The target is an orphan protein from Alteromonadales: MLSIAEQNKEVHVKSYCQSWLRLLSLQKFNEAQKLLDCPNSCGETWTEAKLKFAVQEYYNNTSAVTFQNEDLSKCSSEYLETESGNLIFGFYLPSNSEITDLTVEFEFIPQGNGFYAATINDVHVL

The starting design is a 75-residue minibinder: GLSVEELRKLAEEMLKIARPIIFKHNFTYWEQLFNKVLNELEKAEDPKEKAKLQKRHSRIHAANTRMSIRHLAAR

A model of the two together, with the target as the first chain:
Amino acid sequence: MLSIAEQNKEVHVKSYCQSWLRLLSLQKFNEAQKLLDCPNSCGETWTEAKLKFAVQEYYNNTSAVTFQNEDLSKCSSEYLETESGNLIFGFYLPSNSEITDLTVEFEFIPQGNGFYAATINDVHVL
Amino acid sequence: GLSVEELRKLAEEMLKIARPIIFKHNFTYWEQLFNKVLNELEKAEDPKEKAKLQKRHSRIHAANTRMSIRHLAAR
Repeated sequence: MLSIAEQNKEVHVKSYCQSWLRLLSLQKFNEAQKLLDCPNSCGETWTEAKLKFAVQEYYNNTSAVTFQNEDLSKCSSEYLETESGNLIFGFYLPSNSEITDLTVEFEFIPQGNGFYAATINDVHVL
Repeated sequence: GLSVEELRKLAEEMLKIARPIIFKHNFTYWEQLFNKVLNELEKAEDPKEKAKLQKRHSRIHAANTRMSIRHLAAR
């Protein structure tokens, strides 16, 4: 769960997603999944299997999938705070030694007192 | 390819279809993606940059279509 002081929301969101990406790069997929607090609005949970399948589909092959801990602060990304206070952050997924245009769309849902539940809405080409 | 105005109309049509399907906070993100690419395309003068932005518009449209279908299936 993400906890934020009111200032620098985008910085904290990037740091949380960076931590998630770092865990993937170390093949600590169970730990990465624990950073996802709830299913998304479609009732889906983005597991290791779903992530690897999305990358395999992107490359149209079933080869092994790796992830790289590229610095998200230096990558192209999209950040939005919605009218309801939800935070959405999309970034290109570093995978198989390449910064792909396969976008991971994180959503952070306010829980009160500056806490947010984190989820992934989709992984899709943008 | 399509002109900026044609791409804008396609985005407007997609957003009209998606609005009642996609949860409000997700919909606002899609509005932002479309608006950003269309504004950049309207200002672009380099044909190479225009082609890149048209491709990005097409990808946003396809992804929004897929998300709308997933939201309908989840209901």

The site is a set of strands and their adjoining loops, with hydrophobic side chains (target L80, I88, V125 and L126) set among many acids (target E78, E83, D101, E105, E107 and D122). Helix 2 of the binder lies over target L80 and I88, while helix 3 follows the target's C-terminal residues and reaches the loop bearing target S41 and C42. All structures here are computed, and the outcomes reflect predicted interface scores, not measured affinities. Each variant is made from and compared with the template, meaning the best design so far.

We begin in helix 2 with Y29K, which has lower predicted affinity. In the template, the tyrosine rests against target I88 and E105; with lysine, the binder cannot be placed with confidence. A flexible, charged chain is probably a poor substitute for the broad ring.

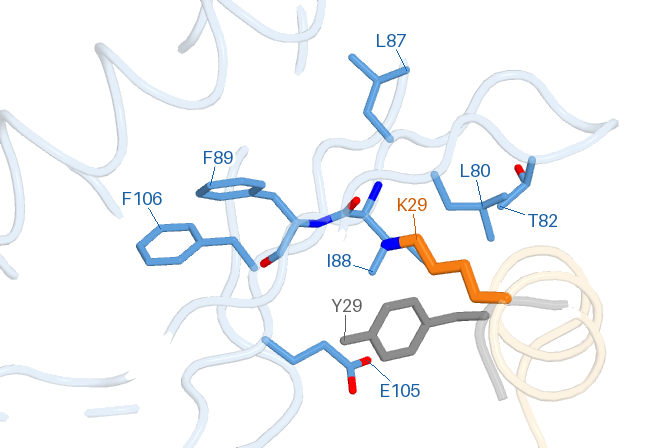
Y29K is laid onto the template's pose, with the old side chain gray, the new one orange, and target residues including L80, I88 and E105 blue. Throughout, dashed lines are the polar contacts of just the one model drawn; only those that persist from model to model count as bonds in the text.

R59M, in helix 3, is a poorer predicted binder. The arginine forms a salt bridge with target D101 and lies along target V125 and L126. The variant has no reliable pose to inspect, but methionine offers nonpolar length without a charge, so I suspect the missing ion pair.

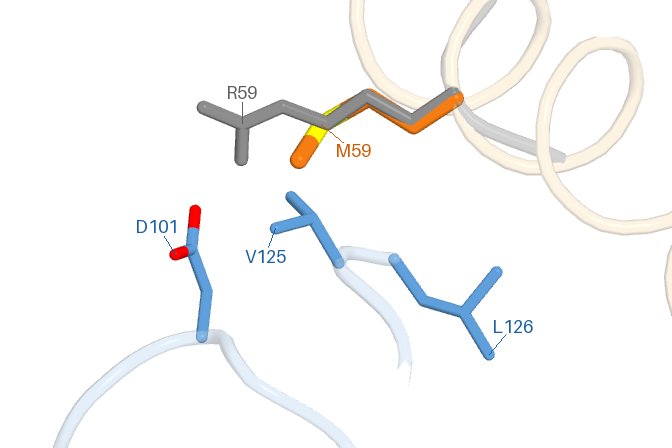
R59M is overlaid on the template's pose beside target D101, V125 and L126.

With R70K, predicted affinity is essentially unchanged. Lysine preserves the salt bridges to target E44 and D122, while giving up arginine's packing against D122 and its hydrogen bond to the backbone of target N121. Those additional contacts seem to contribute little.

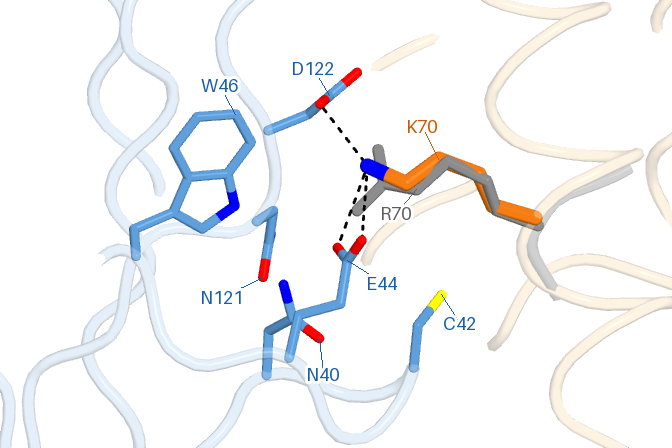
R70K is shown with target E44, N121 and D122.

K24E comes out about level with the template. Early in helix 2, the lysine pairs with target E83, and the replacement leaves two acids close together instead. Binder A63 also loses touch with target H124. Since even charge reversal is tolerated, this salt bridge appears dispensable, though the template retains K24.

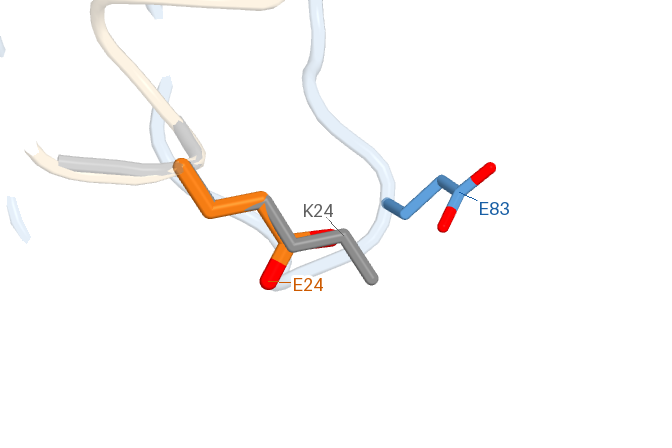
K24E is shown next to target E83.

R59K is likewise comparable by the score. Lysine reproduces the bridge to target D101 and the packing against target V125 and L126, although binder F23, K24 and H25 lose interactions elsewhere. Set beside the methionine variant, this suggests that position 59 needs a positive charge on a long side chain. Arginine stays.

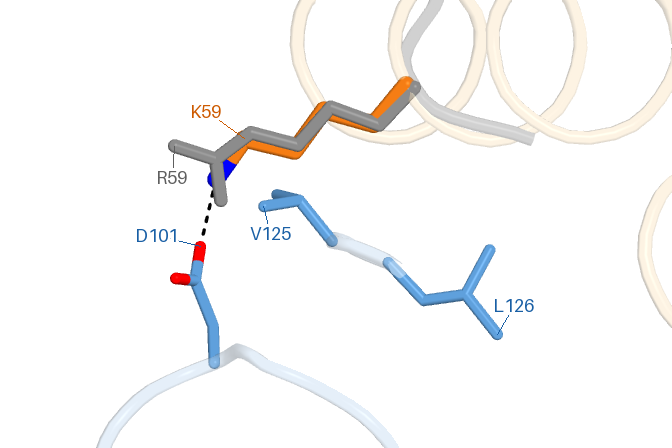
R59K appears with target D101, V125 and L126.

Y29D is inferior by the score. The ring's contacts with target I88 and E105 give way to an uncertain binding pose. Aspartate is short and could be repelled by E105, but lysine also does poorly here, so loss of the ring is the simpler shared explanation.

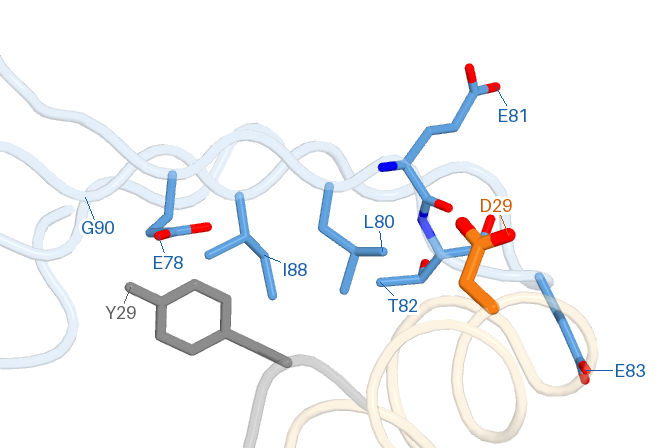
Y29D is superimposed on the template's pose near target E78, L80 and I88.

T28E has higher predicted affinity and becomes the template. Threonine at this helix 2 position touches target L80, whereas glutamate reaches target T82 and E83 and hydrogen-bonds to the E83 backbone. That bond may help, but the contacts are a mixed explanation: the new carboxylate is also near the acidic side chain of E83, and binder I60 no longer meets target L126.

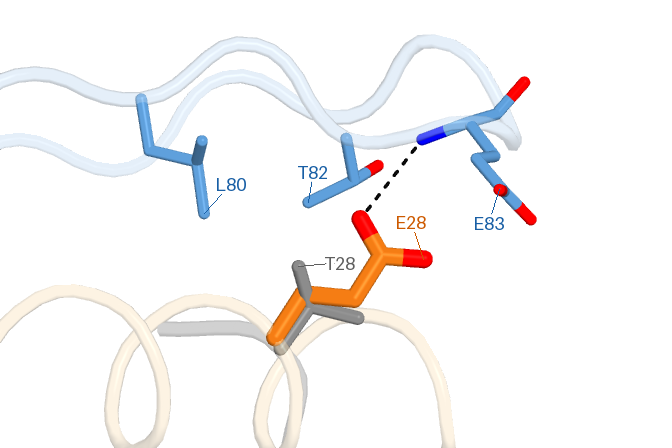
T28E is shown with target L80, T82 and E83.

At the same position, E28W gives a poorer predicted binder, so glutamate remains. Its fit against target T82 and E83 is replaced by a complex too uncertain to interpret. The indole may be too bulky for this spot where strand meets loop, or the carboxylate may be missed.

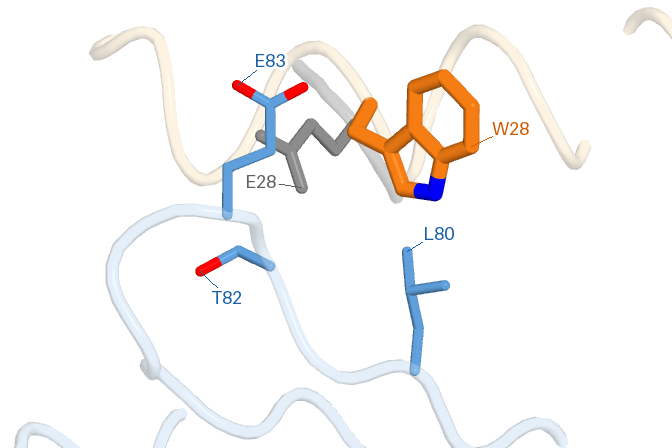
E28W is drawn beside target L80, T82 and E83.

H25D is superior by the score and is carried forward. Histidine, early in helix 2, hydrogen-bonds to target N86 and E107. Aspartate bonds to target T82 and S84 instead, while still resting against T82 and N86. Hydroxyl groups are good partners for a carboxylate, which plausibly offsets the nearby charge of target E107. Elsewhere, binder W30 gains contact with target L126, and binder H71 loses its hydrogen bond to target S41.

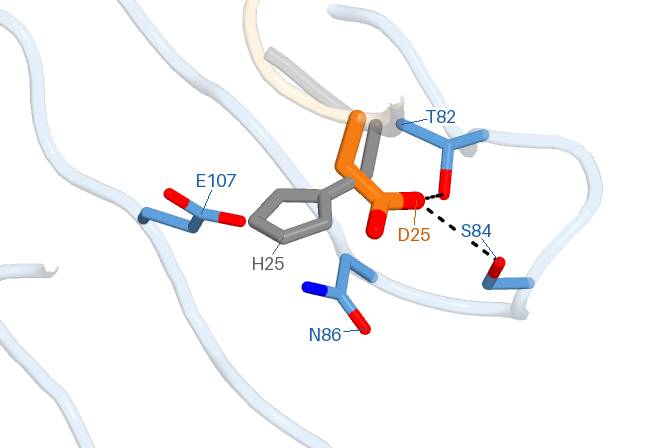
H25D is shown among target T82, S84, N86 and E107.

Predicted affinity is higher with Q32M, which joins the template. Glutamine touches target L80 and hydrogen-bonds to the backbone of target Y79; methionine retains only the L80 contact. A nonpolar side chain is probably the better neighbor for that leucine, even at the cost of a hydrogen bond. A new salt bridge between binder R56 and target E78 may also contribute.

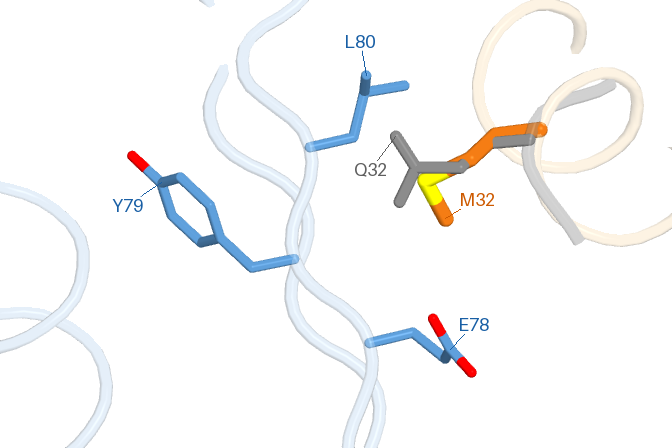
Q32M appears alongside target E78, Y79 and L80.

W30Y and R70G together make a better predicted binder, and both are kept. Tryptophan lies against target H124 and L126, whereas tyrosine hydrogen-bonds to target E105. Glycine gives up arginine's interactions with target E44, N121 and D122 and only grazes target C42.

The neighbors adjust as well. Binder R66 takes up a salt bridge with target D122 as binder M67 loses contact with it, binder N26 switches its hydrogen bond from target E105 to E107, and binder D25 gains one to target N86. This reorganized polar network may account for the gain, but neither replacement can be credited alone.

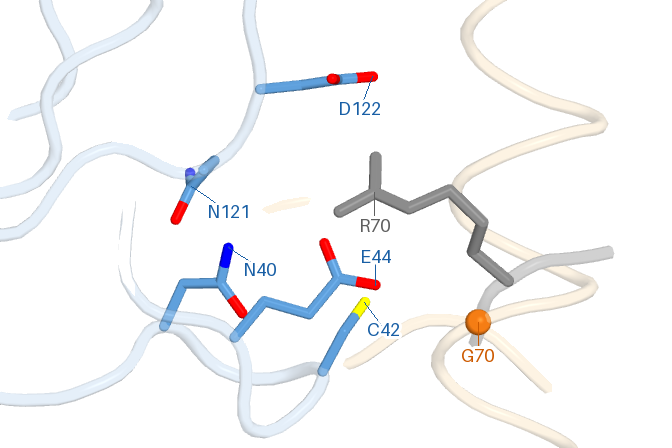
R70G is shown with target C42, E44, N121 and D122.

F23T, in the loop before helix 2, is superior by the score and enters the template. Phenylalanine leans on target S41, which the smaller threonine scarcely reaches. Binder R66 now packs against target D122, while binder D25, K36 and R56 lose interactions with target S84, E78 and L126, respectively. These contacts do not readily explain the improvement.

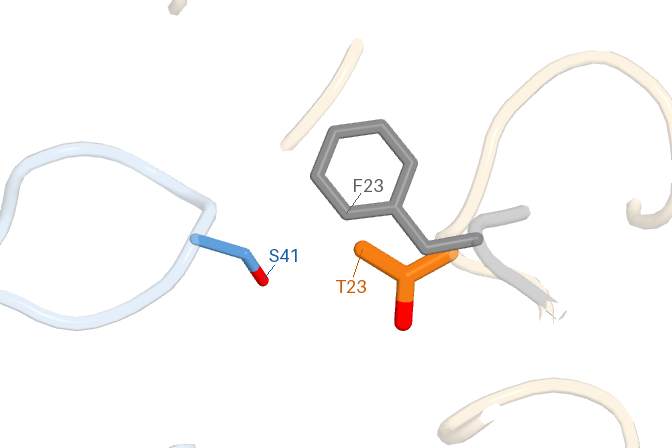
F23T is drawn next to target S41.

A63N leaves predicted affinity about where it is. Alanine in helix 3 simply sits against target H124; asparagine keeps that contact and adds hydrogen bonds to H124 and the backbone of target V125. Binder I60 regains target L126, but binder Y30, R66 and M67 lose contacts. Those losses, or the cost of stripping water from an amide, may cancel the gains. Alanine is retained.

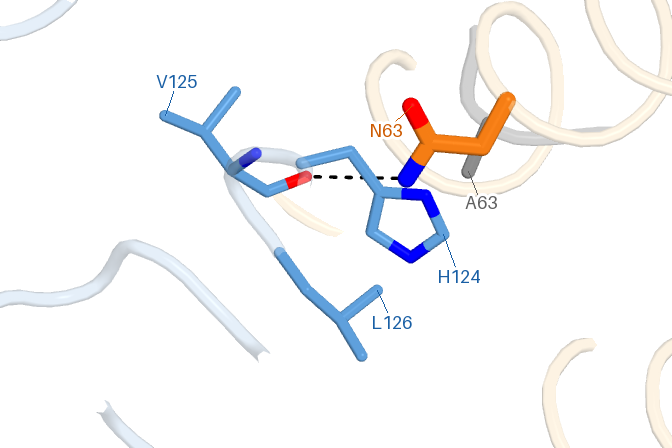
A63N is shown against target H124, V125 and L126.

R66S is a comparable predicted binder and is not adopted. Arginine both packs against target D122 and pairs with its charge, while serine hardly meets it. Binder Y29 gains a hydrogen bond to the backbone of target G90, and binder M67 parts from target N121. The bridge to D122 appears either minor or easily compensated.

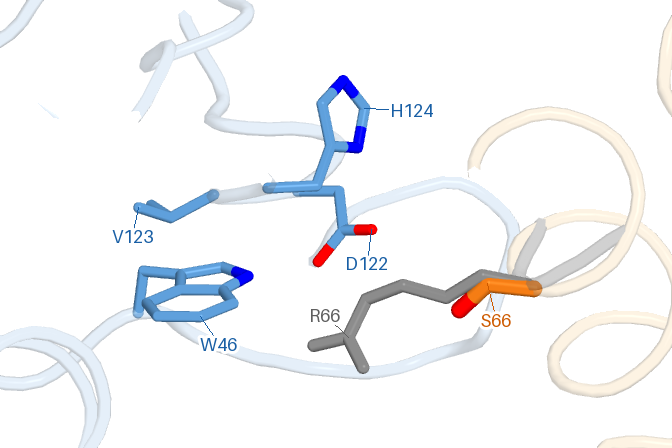
R66S appears with target W46, D122, V123 and H124.

For D25E, the score is much the same, and aspartate stays. The longer acid still lies against target T82 and N86, near E107, but exchanges hydrogen bonds to T82 and N86 for one to target S84. This polar patch seems able to accommodate a carboxylate at either reach.

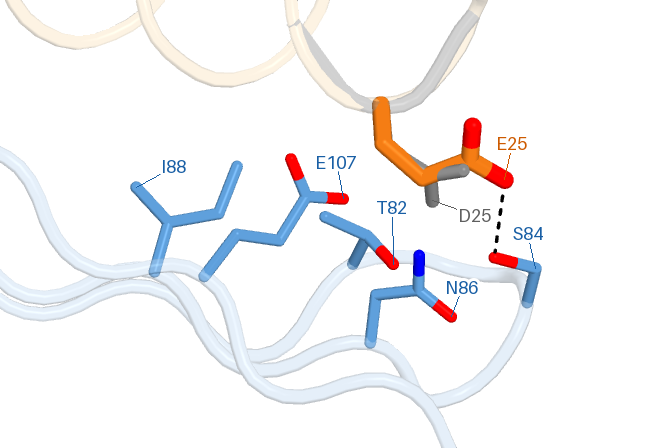
D25E is shown among target T82, S84, N86 and E107.

Combining Y29R with M32L gives lower predicted affinity, so neither is kept. The template's tyrosine by now spans target E78, L80, I88 and E105. Arginine keeps I88 and E105, adding a salt bridge to the latter, and binder Y30 loses its hydrogen bond to that same acid. Leucine touches target L80 just as methionine does. The earlier replacements at position 29 make the lost ring my main suspect, though an effect of leucine cannot be excluded.

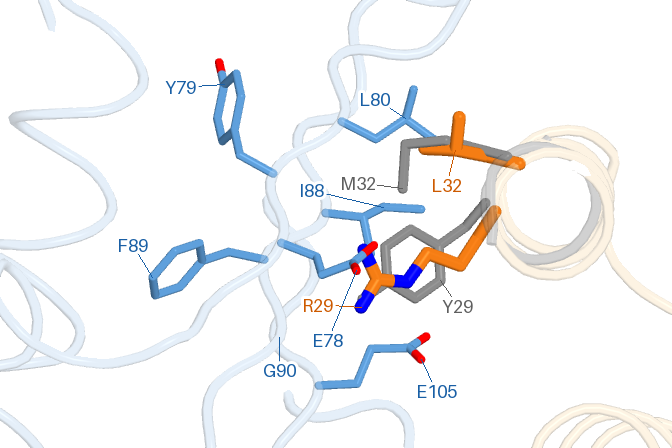
Y29R and M32L are shown with target E78, L80, I88 and E105.

E28D is about equal by the score, leaving glutamate in the template. The shorter acid remains near the charge of target E83 but loses the backbone hydrogen bond and the packing against target T82 and E83, while binder D25 recovers its bond to target S84. Glutamate's particular contacts therefore seem unnecessary. Its advantage over threonine may have more to do with being an acid, for reasons the contacts do not reveal.

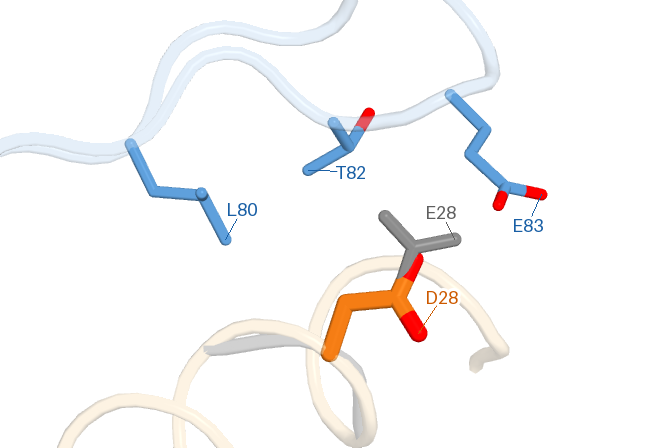
E28D is drawn beside target L80, T82 and E83.

The best design overall carries F23T, H25D, T28E, W30Y, Q32M and R70G, and is a far better predicted binder than the start, with a confidently modelled interface: GLSVEELRKLAEEMLKIARPIITKDNFEYYEMLFNKVLNELEKAEDPKEKAKLQKRHSRIHAANTRMSIGHLAAR

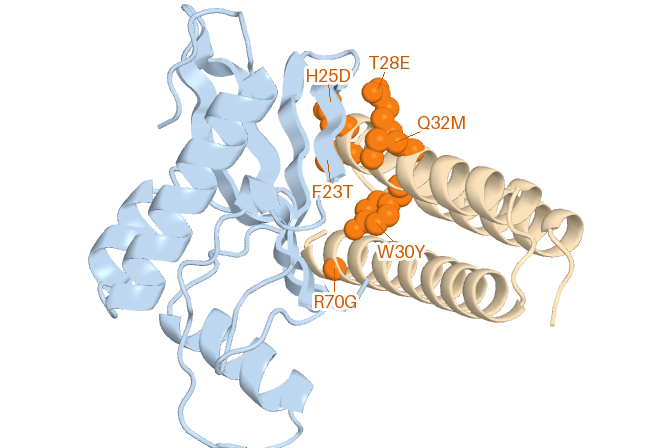
The whole final complex is shown with the target pale blue, the binder pale orange, and side chains that differ from the start as orange spheres.

For this target, the predictions favor an anchor on each contacting helix. On helix 2 it is binder Y29, whose ring covers the strand surface around target L80, I88 and E105. On helix 3 it is a long, positive side chain at position 59, either arginine or lysine, pairing with target D101 and lying along target V125 and L126.

Around these anchors, they favor methionine at binder position 32 against target L80, an acid of either length at 25 facing target T82, S84 and N86, and another acid at 28. Threonine is preferred to phenylalanine at binder position 23, while tyrosine at 30 and glycine at 70 are supported only as a pair. Binder positions 24, 63 and 66 tolerate the replacements tried, even when salt bridges or hydrogen bonds come and go.

The changes to avoid, by these predictions, are a charged residue in place of the ring at binder position 29, loss of the positive charge at 59, and tryptophan at 28. Although the site is rich in acids, positive charge on the binder appears to matter chiefly opposite target D101, and elsewhere the computed interface favors local fit over matching every acid with a base.